# Antibody recognition of UmuD

The target is the error-prone repair protein UmuD from Hydrogenophilus.

Target sequence: MYSTGFPSPAEHEWEKPLSLDRYLIAHPLATFFMRVGGDSLIAHGIHPGDILIVDRAVTPKVGDWVIAVEAGSFAVRCVERGQPLMVWGVVVGIARKLR

Starting antibody Fv, numbered sequentially along each chain: VH: QVQLQQSDAELVKPGASVKISCKASGYTSTNFFIHWVKQKPEQGLEWIGYIQINDGLTKYNEKFKGKATLTADKSSSTAYMQLNSLTSEDSAVYFCKMIPLHYWGQGTTLTVSS VL: DIVMTQSQKFMSTSLGNRVSVTCKASQNVGKYLAWFQQKPGQSPKTLIYSASKRFSGVPDRFTGSGSGTDFTLTINNVQSEDLAEYFCQQELSAVDTFGGGTKLEIK

In silico complex, binder last:
């Protein structure tokens, strides 16, 4: 049984390569992508054109950004103590193309 | 007062294409999804896909990729579904459904016949 | 895909009775479950969303319960207009799936 003698790719093959899907998406079946249309949240680092990664299987907690249902439509909100929201899903990440 | 109005029934020949519309009225927001659902006689409901009205982002059932193409006109709050390369298996009633408000359209009957 | 199962395809009851339609999800969907009513020749109409919240205009005699994998639609004081097919749907997943339906007959 002979080895080839060069550095084994196996030293790196058992390591999982970074995948943005694996990094950002814990529940693929429950995850939605929603584009930010306005600029009202720039001070919070959420820019027009951003893709929000929304997970409906995550339980919201204070400080989370969420997609809420308000007046029959989707809205981006932050969960605050004592403020009831109709949470549709939790924003777990943001994707932004810079070009 | 929210209503989803779908286009009229279609009778078409095999191999043709058809475009079915779903217009939201009585509703001023564009922050909603339109889901499309297929129902054949004596069969259950089958999800085709959805489209986000405000930006045209879509998700498809793998079964319908290549068969269905979803588009939207944000200014008129209208979603469209184009069905291509029609066969008799595509004969069904097609419904649209709005999320998050949970309204259904009245349905569009498609008959594919030679 | 999340498989939704309605084990009873047909159910029969009498006017004024209580009936329960069951729905089971193949995995935990939390409270993201809707119930629809479909009468012959008509489009579906939403009865319940978020497992237990009644849709606008739906009579109090329709109630939804359950969470996770096991869900129930209960119809109290069944009326003649309740003759219909009832479907469940999970709304957790981006890939929506529906139960096979339960036809309610009144005898």
């Amino acid at each position: 049984m002979y080895s080839t003698g060069f550095p084994s790719p196996a030293e790196h093959e058992w390591e999982k390569p970074l995948s943005l899907d694996r990094y950002l998406i814990a529940h693929p079946l429950a995850t939605f992508f929603m584009r930010v249309g306005g600029d009202s949240l720039i001070a919070h680092g959420i820019h027009p054109g951003d893709i929000l990664i929304v997970d409906r299987a995550v339980t919201p907690k204070v400080g989370d950004w969420v997609i809420a249902v308000e007046a029959g439509s989707f809205a981006v909100r932050c969960v605050e103590r004592g403020q009831p929201l109709m949470v549709w899903g939790v924003v777990v990440g943001i994707a932004r193309k810079l070009r | 007062q929210v209503q989803l109005q779908q286009s009229d029934a279609e009778l078409v020949k095999p191999g043709a294409s058809v475009k079915i519309s779903c217009k939201a009225s009585g509703y001023t927001s564009t922050n909603f999804f339109i889901h499309w659902v297929k129902q054949k006689p004596e069969q259950g409901l089958e999800w085709i896909g959805y489209i986000q009205i405000n930006d045209g982002l879509t998700k498809y059932n793998e079964k319908f990729k290549g068969k269905a193409t979803l588009t939207a006109d944000k200014s008129s709050s209208t979603a469209y579904m184009q069905l291509n390369s029609l066969t008799s298996e595509d004969s069904a009633v097609y419904f649209c459904k709005m999320i998050p408000l949970h309204y259904w359209g009245q349905g569009t009957t498609l008959t594919v016949s030679s | 895909d999340i498989v939704m199962t309605q084990s009873q395809k047909f159910m029969s009851t009498s006017l004024g009775n209580r009936v329960s339609v069951t729905c089971k999800a193949s995995q935990n969907v939390g409270k993201y479950l809707a119930w629809f009513q479909q009468k012959p020749g008509q489009s579906p109409k939403t009865l319940i969303y978020s497992a237990s919240k009644r849709f606008s205009g739906v009579p109090d005699r329709f109630t939804g319960s359950g969470s996770g994998t096991d869900f129930t639609l209960t119809i109290n004081n069944v009326q003649s207009e309740d003759l219909a097919e009832y479907f469940c749907q999970q709304e957790l997943s981006a890939v929506d799936t529906f139960g096979g339906g339960t036809k309610l007959e009144i005898k």

All structures here are computed, and each verdict on binding is drawn from those models rather than from measurement.

## Trial 1: Light-chain Ala94Pro

The starting design is the first reference. Its light-chain Ala94, in CDR-L3, rests against target Phe32 and shares a backbone hydrogen bond with target Leu29. The change to proline is predicted to boost binding, and this variant becomes the reference.

Pro94 lies against target Thr31 and Phe32. The Leu29 bond is gone, as is one from heavy-chain Asn31 to the target Phe74 backbone. The ring probably compensates by covering more of the strand and stiffening the antibody loop.

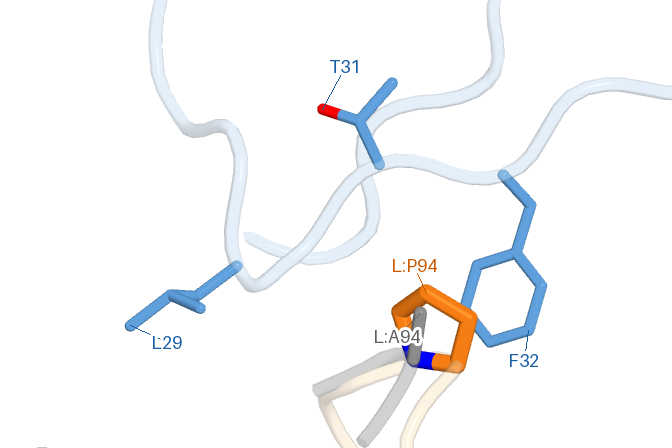
Light-chain Ala94Pro beside target Leu29, Thr31 and Phe32, with the old side chain gray, the new one orange and target residues blue. These views use one predicted model apiece and draw its polar contacts as dashes; only those that persist from model to model count as bonds in the text.

## Trial 2: Heavy-chain Tyr27Leu

Heavy-chain Tyr27, in CDR-H1, touches target Gly72 and hydrogen-bonds to its backbone. With leucine here, predicted affinity is essentially unchanged, and tyrosine stays.

Leu27 still meets Gly72 but cannot make the bond. Heavy-chain Asn31 recovers its bond to the target Phe74 backbone, which may offset the loss.

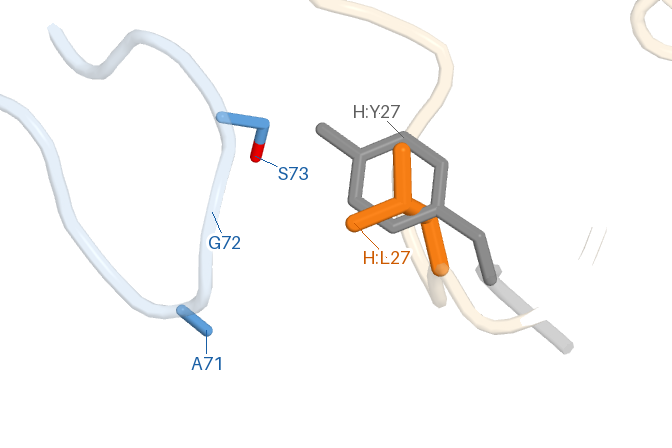
Heavy-chain Tyr27Leu near target Ala71, Gly72 and Ser73.

## Trial 3: Heavy-chain Leu57Ile and Ile99Glu, light-chain Gly30Ile

Heavy-chain Leu57, in CDR-H2, only grazes target Phe33 and Arg35, while heavy-chain Ile99, in CDR-H3, brushes target Phe74 and Trp88. Light-chain Gly30, in CDR-L1, has no lasting contact. When they become isoleucine, glutamate and isoleucine respectively, predicted affinity rises, and all three changes enter the reference.

Glu99 forms a salt bridge with target Arg56 and both contacts and hydrogen-bonds to Trp88. Ile30 reaches target Ala57, whereas Ile57 remains peripheral. Heavy-chain Asp55 also gains a hydrogen bond to the Arg35 backbone. A carboxylate suits the arginine cation and the indole NH of tryptophan, but the trial cannot apportion credit among the changes.

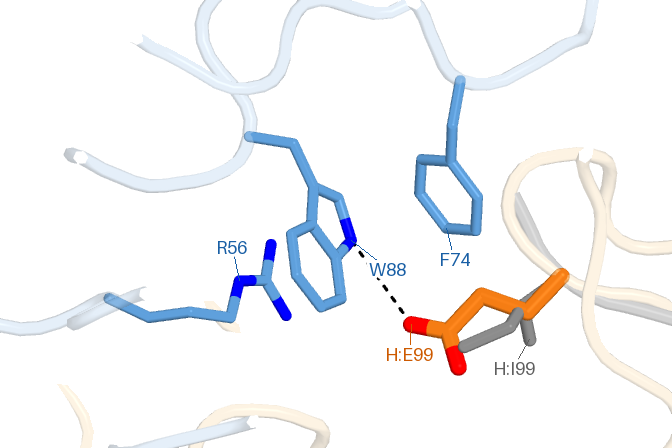
Heavy-chain Ile99Glu with target Arg56, Phe74 and Trp88.

## Trial 4: Light-chain Pro94Leu

Light-chain Pro94 now sits against target Ala30, Thr31 and Phe32. Leucine in its place is predicted to diminish binding sharply, so proline is retained.

Leu94 touches only Phe32, and neighboring light-chain Ser93 loses its hydrogen bond to the target Leu29 backbone. The compact ring apparently holds the loop in a fit that a longer, more flexible side chain cannot preserve.

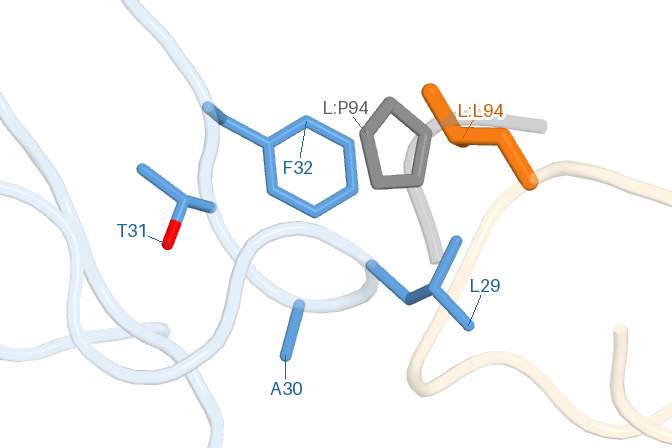
Light-chain Pro94Leu alongside target Leu29, Ala30, Thr31 and Phe32.

## Trial 5: Light-chain Glu91Asp

Light-chain Glu91, in CDR-L3, hydrogen-bonds through its backbone to target Arg56. Shortening it to aspartate is predicted to be harmless but no improvement, and the reference stands.

Asp91 keeps that bond and adds a salt bridge to Arg56. Since the arginine already pairs with heavy-chain Glu99, a second acidic partner may have little to add.

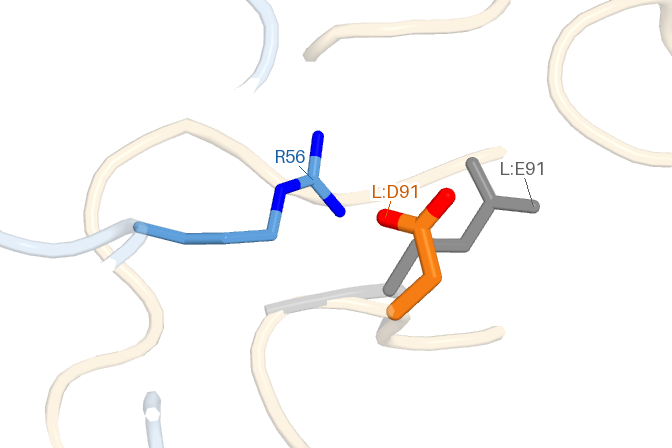
Light-chain Glu91Asp next to target Arg56.

## Trial 6: Heavy-chain Asp55Phe

Heavy-chain Asp55, in CDR-H2, lies against target Arg35 and hydrogen-bonds to its backbone. Predicted affinity falls steeply with phenylalanine, and the change is dropped.

Phe55 spreads over target Arg35, Val36 and Gly37, and heavy-chain Gln52 picks up a bond to the Arg35 backbone. The added contacts evidently do not replace a small, negatively charged hydrogen-bond acceptor beside this basic residue.

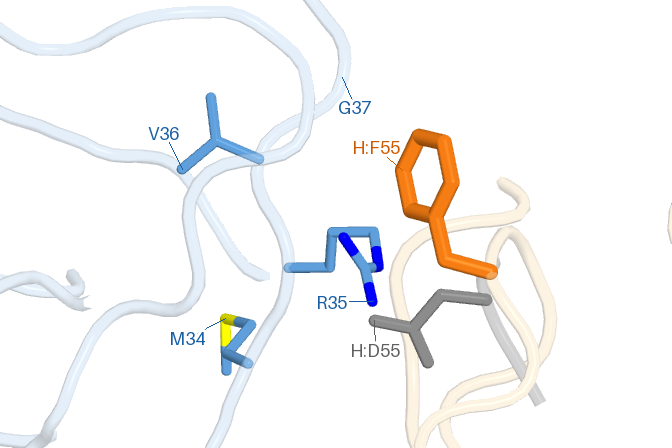
Heavy-chain Asp55Phe near target Arg35, Val36 and Gly37.

## Trial 7: Heavy-chain Gln52Asn

Heavy-chain Gln52, also in CDR-H2, hydrogen-bonds to the backbone of target Phe33 and leans on target Met34. The shorter asparagine is predicted to be helpful and is carried forward.

Asn52 gives up the bond and scarcely reaches Met34. However, heavy-chain Ile57 now meets Met34, heavy-chain Tyr27 bonds to the target Ser73 backbone, and heavy-chain Pro100 touches target Gly72. The smaller residue may let the surrounding loops settle more favorably.

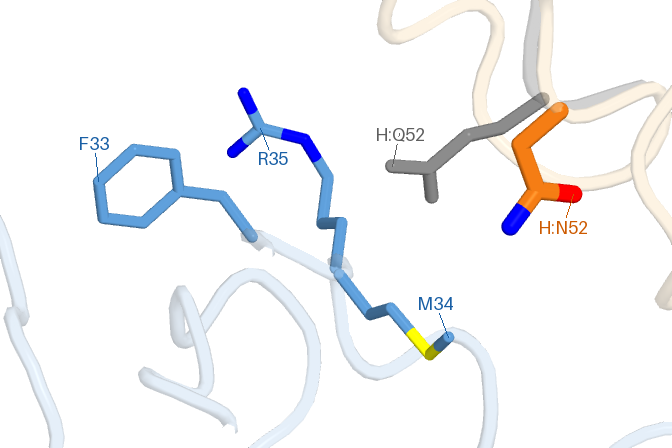
Heavy-chain Gln52Asn beside target Phe33, Met34 and Arg35.

## Trial 8: Heavy-chain Phe33Met

Heavy-chain Phe33, in CDR-H1, nestles among target Phe32, Met34, Phe74 and Trp88. Methionine leaves predicted binding about level, so the reference keeps phenylalanine.

Met33 loses contact with Met34 but reaches all three aromatic residues. This hydrophobic patch seems to accept a sizeable nonpolar side chain even without a ring.

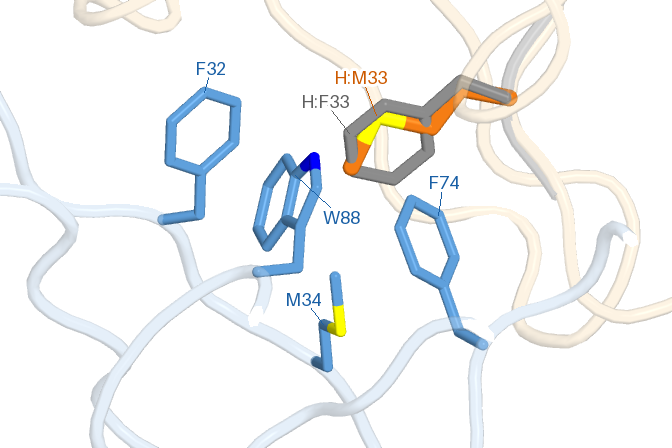
Heavy-chain Phe33Met among target Phe32, Met34, Phe74 and Trp88.

## Trial 9: Heavy-chain Phe33Ala and Tyr50Arg, light-chain Pro94Val

All three original residues touch target Phe32: heavy-chain Phe33 within the hydrophobic patch, heavy-chain Tyr50 from CDR-H2, and light-chain Pro94 along target Ala30 and Thr31. Substituting alanine, arginine and valine respectively is predicted to be very harmful, and none is kept.

The modelled complex has no dependable arrangement, so new contacts cannot be assigned. Lost bulk, a charge near a nonpolar surface and a looser loop could each contribute.

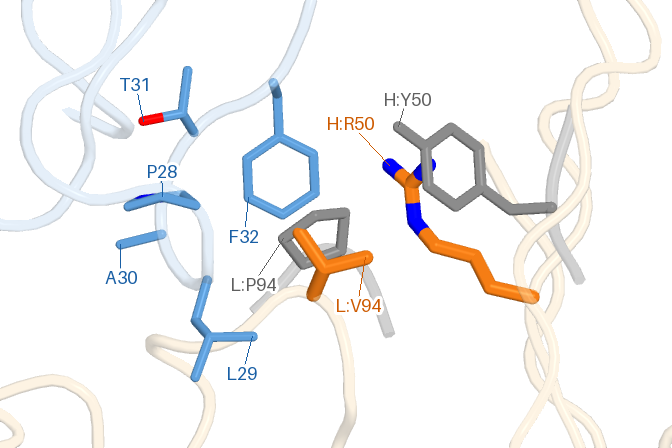
Light-chain Pro94Val and heavy-chain Tyr50Arg with target residues Pro28 through Phe32.

## Trial 10: Heavy-chain Asp55Asn

Heavy-chain Asp55 still holds the backbone of target Arg35 by a hydrogen bond. Asparagine, similar in shape but neutral, is predicted to diminish binding greatly, and aspartate remains.

Asn55 touches Arg35 without making the bond, and contact between heavy-chain Ile57 and target Met34 is lost. As phenylalanine also fares badly, the carboxylate itself probably matters, as a strong acceptor and perhaps through attraction to the arginine.

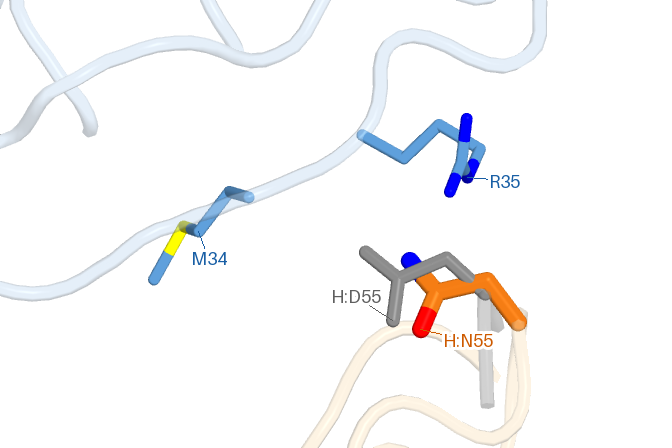
Heavy-chain Asp55Asn by target Met34 and Arg35.

## Trial 11: Heavy-chain Ile57Leu

Heavy-chain Ile57 rests on target Met34. Restoring the original leucine makes no appreciable difference to predicted affinity, and isoleucine stays.

Leu57 touches both Met34 and target Phe33, so either isomer appears to serve. This hints that the gain in trial 3 comes from the other changes, although heavy-chain position 52 has changed in the meantime.

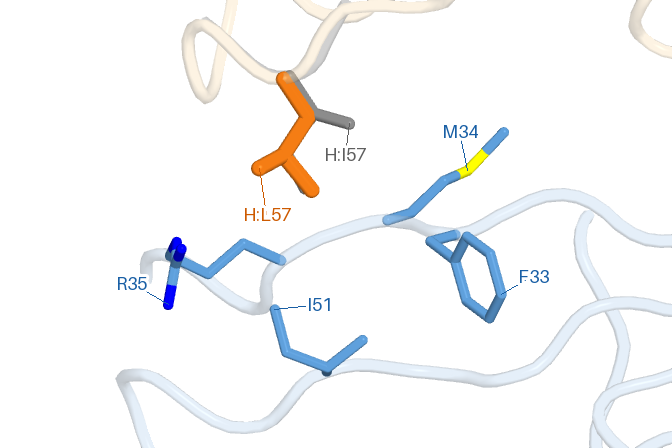
Heavy-chain Ile57Leu near target Phe33, Met34, Arg35 and Ile51.

## Trial 12: Light-chain Ser93Val

Light-chain Ser93, in CDR-L3, hydrogen-bonds to the backbone of target Leu29. With valine, predicted affinity falls, and the reference is unchanged.

Val93 presses against Leu29 and target Ala30 but has no hydroxyl, and light-chain Pro94 loses touch with target Thr31. Nonpolar contact seems a poor exchange for the bond to this target loop.

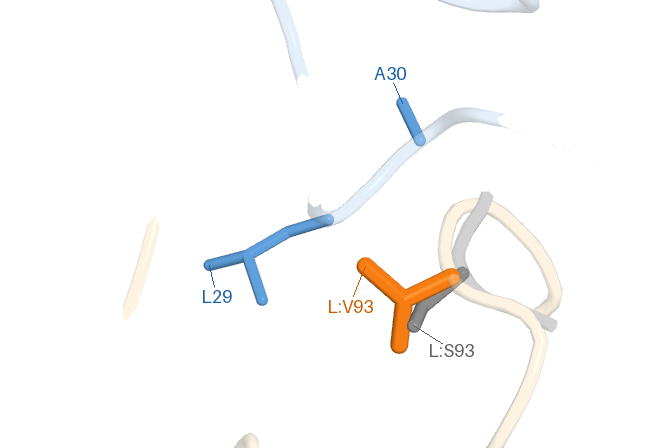
Light-chain Ser93Val beside target Leu29 and Ala30.

## Trial 13: Heavy-chain Tyr27Ser, Asp55Glu and Leu101Trp

In the heavy chain, Tyr27 bonds to the backbones of target Gly72 and Ser73, Asp55 bonds to that of target Arg35, and Leu101 in CDR-H3 touches Gly72. Changing them to serine, glutamate and tryptophan respectively is predicted to diminish binding severely, and the set is discarded.

Ser27 makes no stable contact, Glu55 touches Arg35 without the bond, and Trp101 covers target Ala71 and Gly72. Heavy-chain Glu99 also loses its bond to target Trp88. Glutamate may be too long despite its charge, but no single change can be blamed.

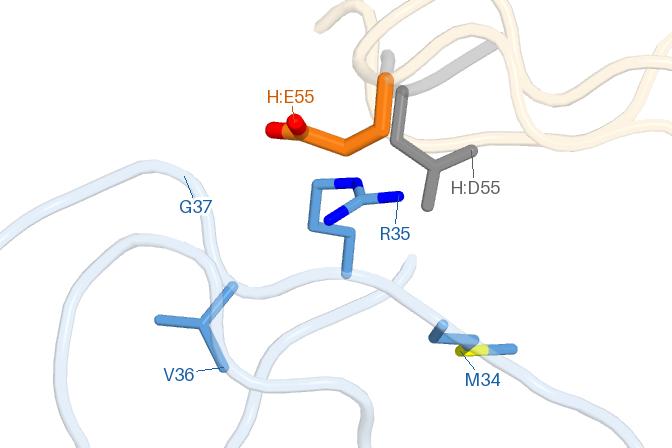
Heavy-chain Asp55Glu with target Met34, Arg35, Val36 and Gly37.

## Trial 14: Heavy-chain Phe32Tyr and Phe33Arg, light-chain Tyr32Leu

Heavy-chain Phe32 skims target Phe74, and heavy-chain Phe33 occupies the hydrophobic patch. Light-chain Tyr32, in CDR-L1, lies along target Arg56 and bonds to its backbone. With tyrosine, arginine and leucine in these respective places, predicted affinity falls a long way, and the changes are set aside.

The model cannot place the antibody reliably. A charge in the nonpolar patch and the loss of the light-chain tyrosine are plausible causes, though neither is tested alone.

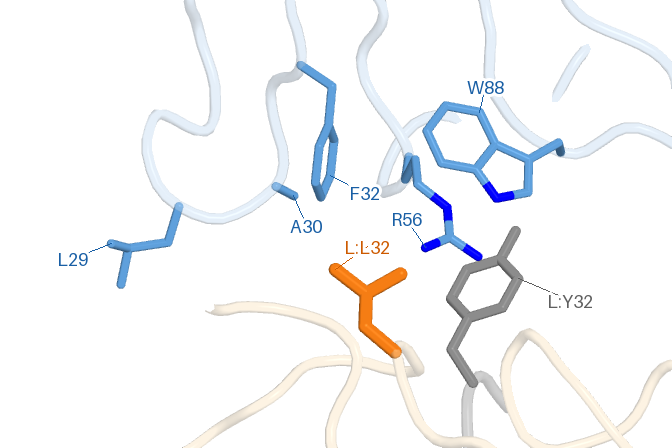
Light-chain Tyr32Leu with target Leu29, Ala30, Phe32, Arg56 and Trp88.

## Trial 15: Light-chain Leu92Ile

Light-chain Leu92, in CDR-L3, contacts target Ala30 and Arg56. Isoleucine is predicted to be neither helpful nor harmful, so leucine is kept.

Ile92 touches only Ala30, suggesting that contact with Arg56 from this position is dispensable.

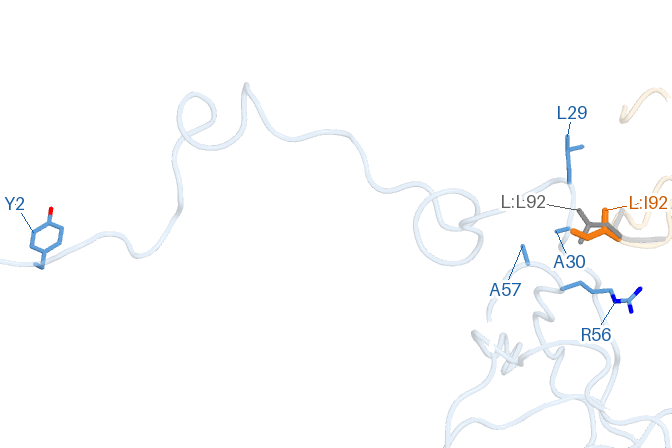
Light-chain Leu92Ile near target Leu29, Ala30, Arg56 and Ala57.

## The final design

The best design overall is the reference established in trial 7. It carries heavy-chain Gln52Asn, Leu57Ile and Ile99Glu with light-chain Gly30Ile and Ala94Pro. Its interface is modelled with confidence, and its predicted affinity is far above that of the start.

Final sequence: VH: QVQLQQSDAELVKPGASVKISCKASGYTSTNFFIHWVKQKPEQGLEWIGYININDGITKYNEKFKGKATLTADKSSSTAYMQLNSLTSEDSAVYFCKMEPLHYWGQGTTLTVSS VL: DIVMTQSQKFMSTSLGNRVSVTCKASQNVIKYLAWFQQKPGQSPKTLIYSASKRFSGVPDRFTGSGSGTDFTLTINNVQSEDLAEYFCQQELSPVDTFGGGTKLEIK

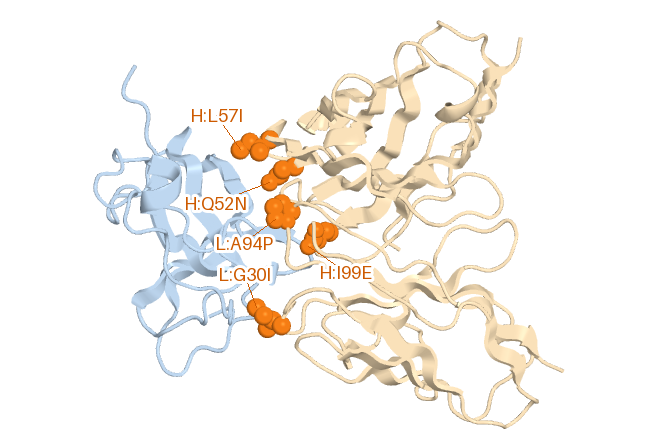
The whole final complex, with the target pale blue, the antibody pale orange and side chains that differ from the start as orange spheres.

## What UmuD asks of a binder

The predictions favor a large nonpolar residue, phenylalanine or methionine, at heavy-chain position 33, facing target Phe32, Phe74 and Trp88. Heavy-chain Tyr50 and Pro100 flank this patch in the model, though neither is varied alone.

The clearest preferences are for heavy-chain Asp55 at the target Arg35 backbone, and for light-chain Ser93 and Pro94 along target Leu29 through Phe32. The shorter asparagine is favored over glutamine at heavy-chain position 52. Heavy-chain Glu99, facing target Arg56 and Trp88, and light-chain Ile30, facing target Ala57, are supported only as part of a group. Heavy-chain positions 27 and 57 and light-chain positions 91 and 92 tolerate the single changes tried.

The predictions argue against removing the carboxylate at heavy-chain position 55, the hydroxyl at light-chain position 93 or the ring at light-chain position 94. Less directly, they warn against shrinking or charging the residues that cover the hydrophobic patch. Extra contacts alone are a poor guide to predicted affinity here, especially when they cost a side chain its hydrogen bond to the Leu29 or Arg35 backbone of the target.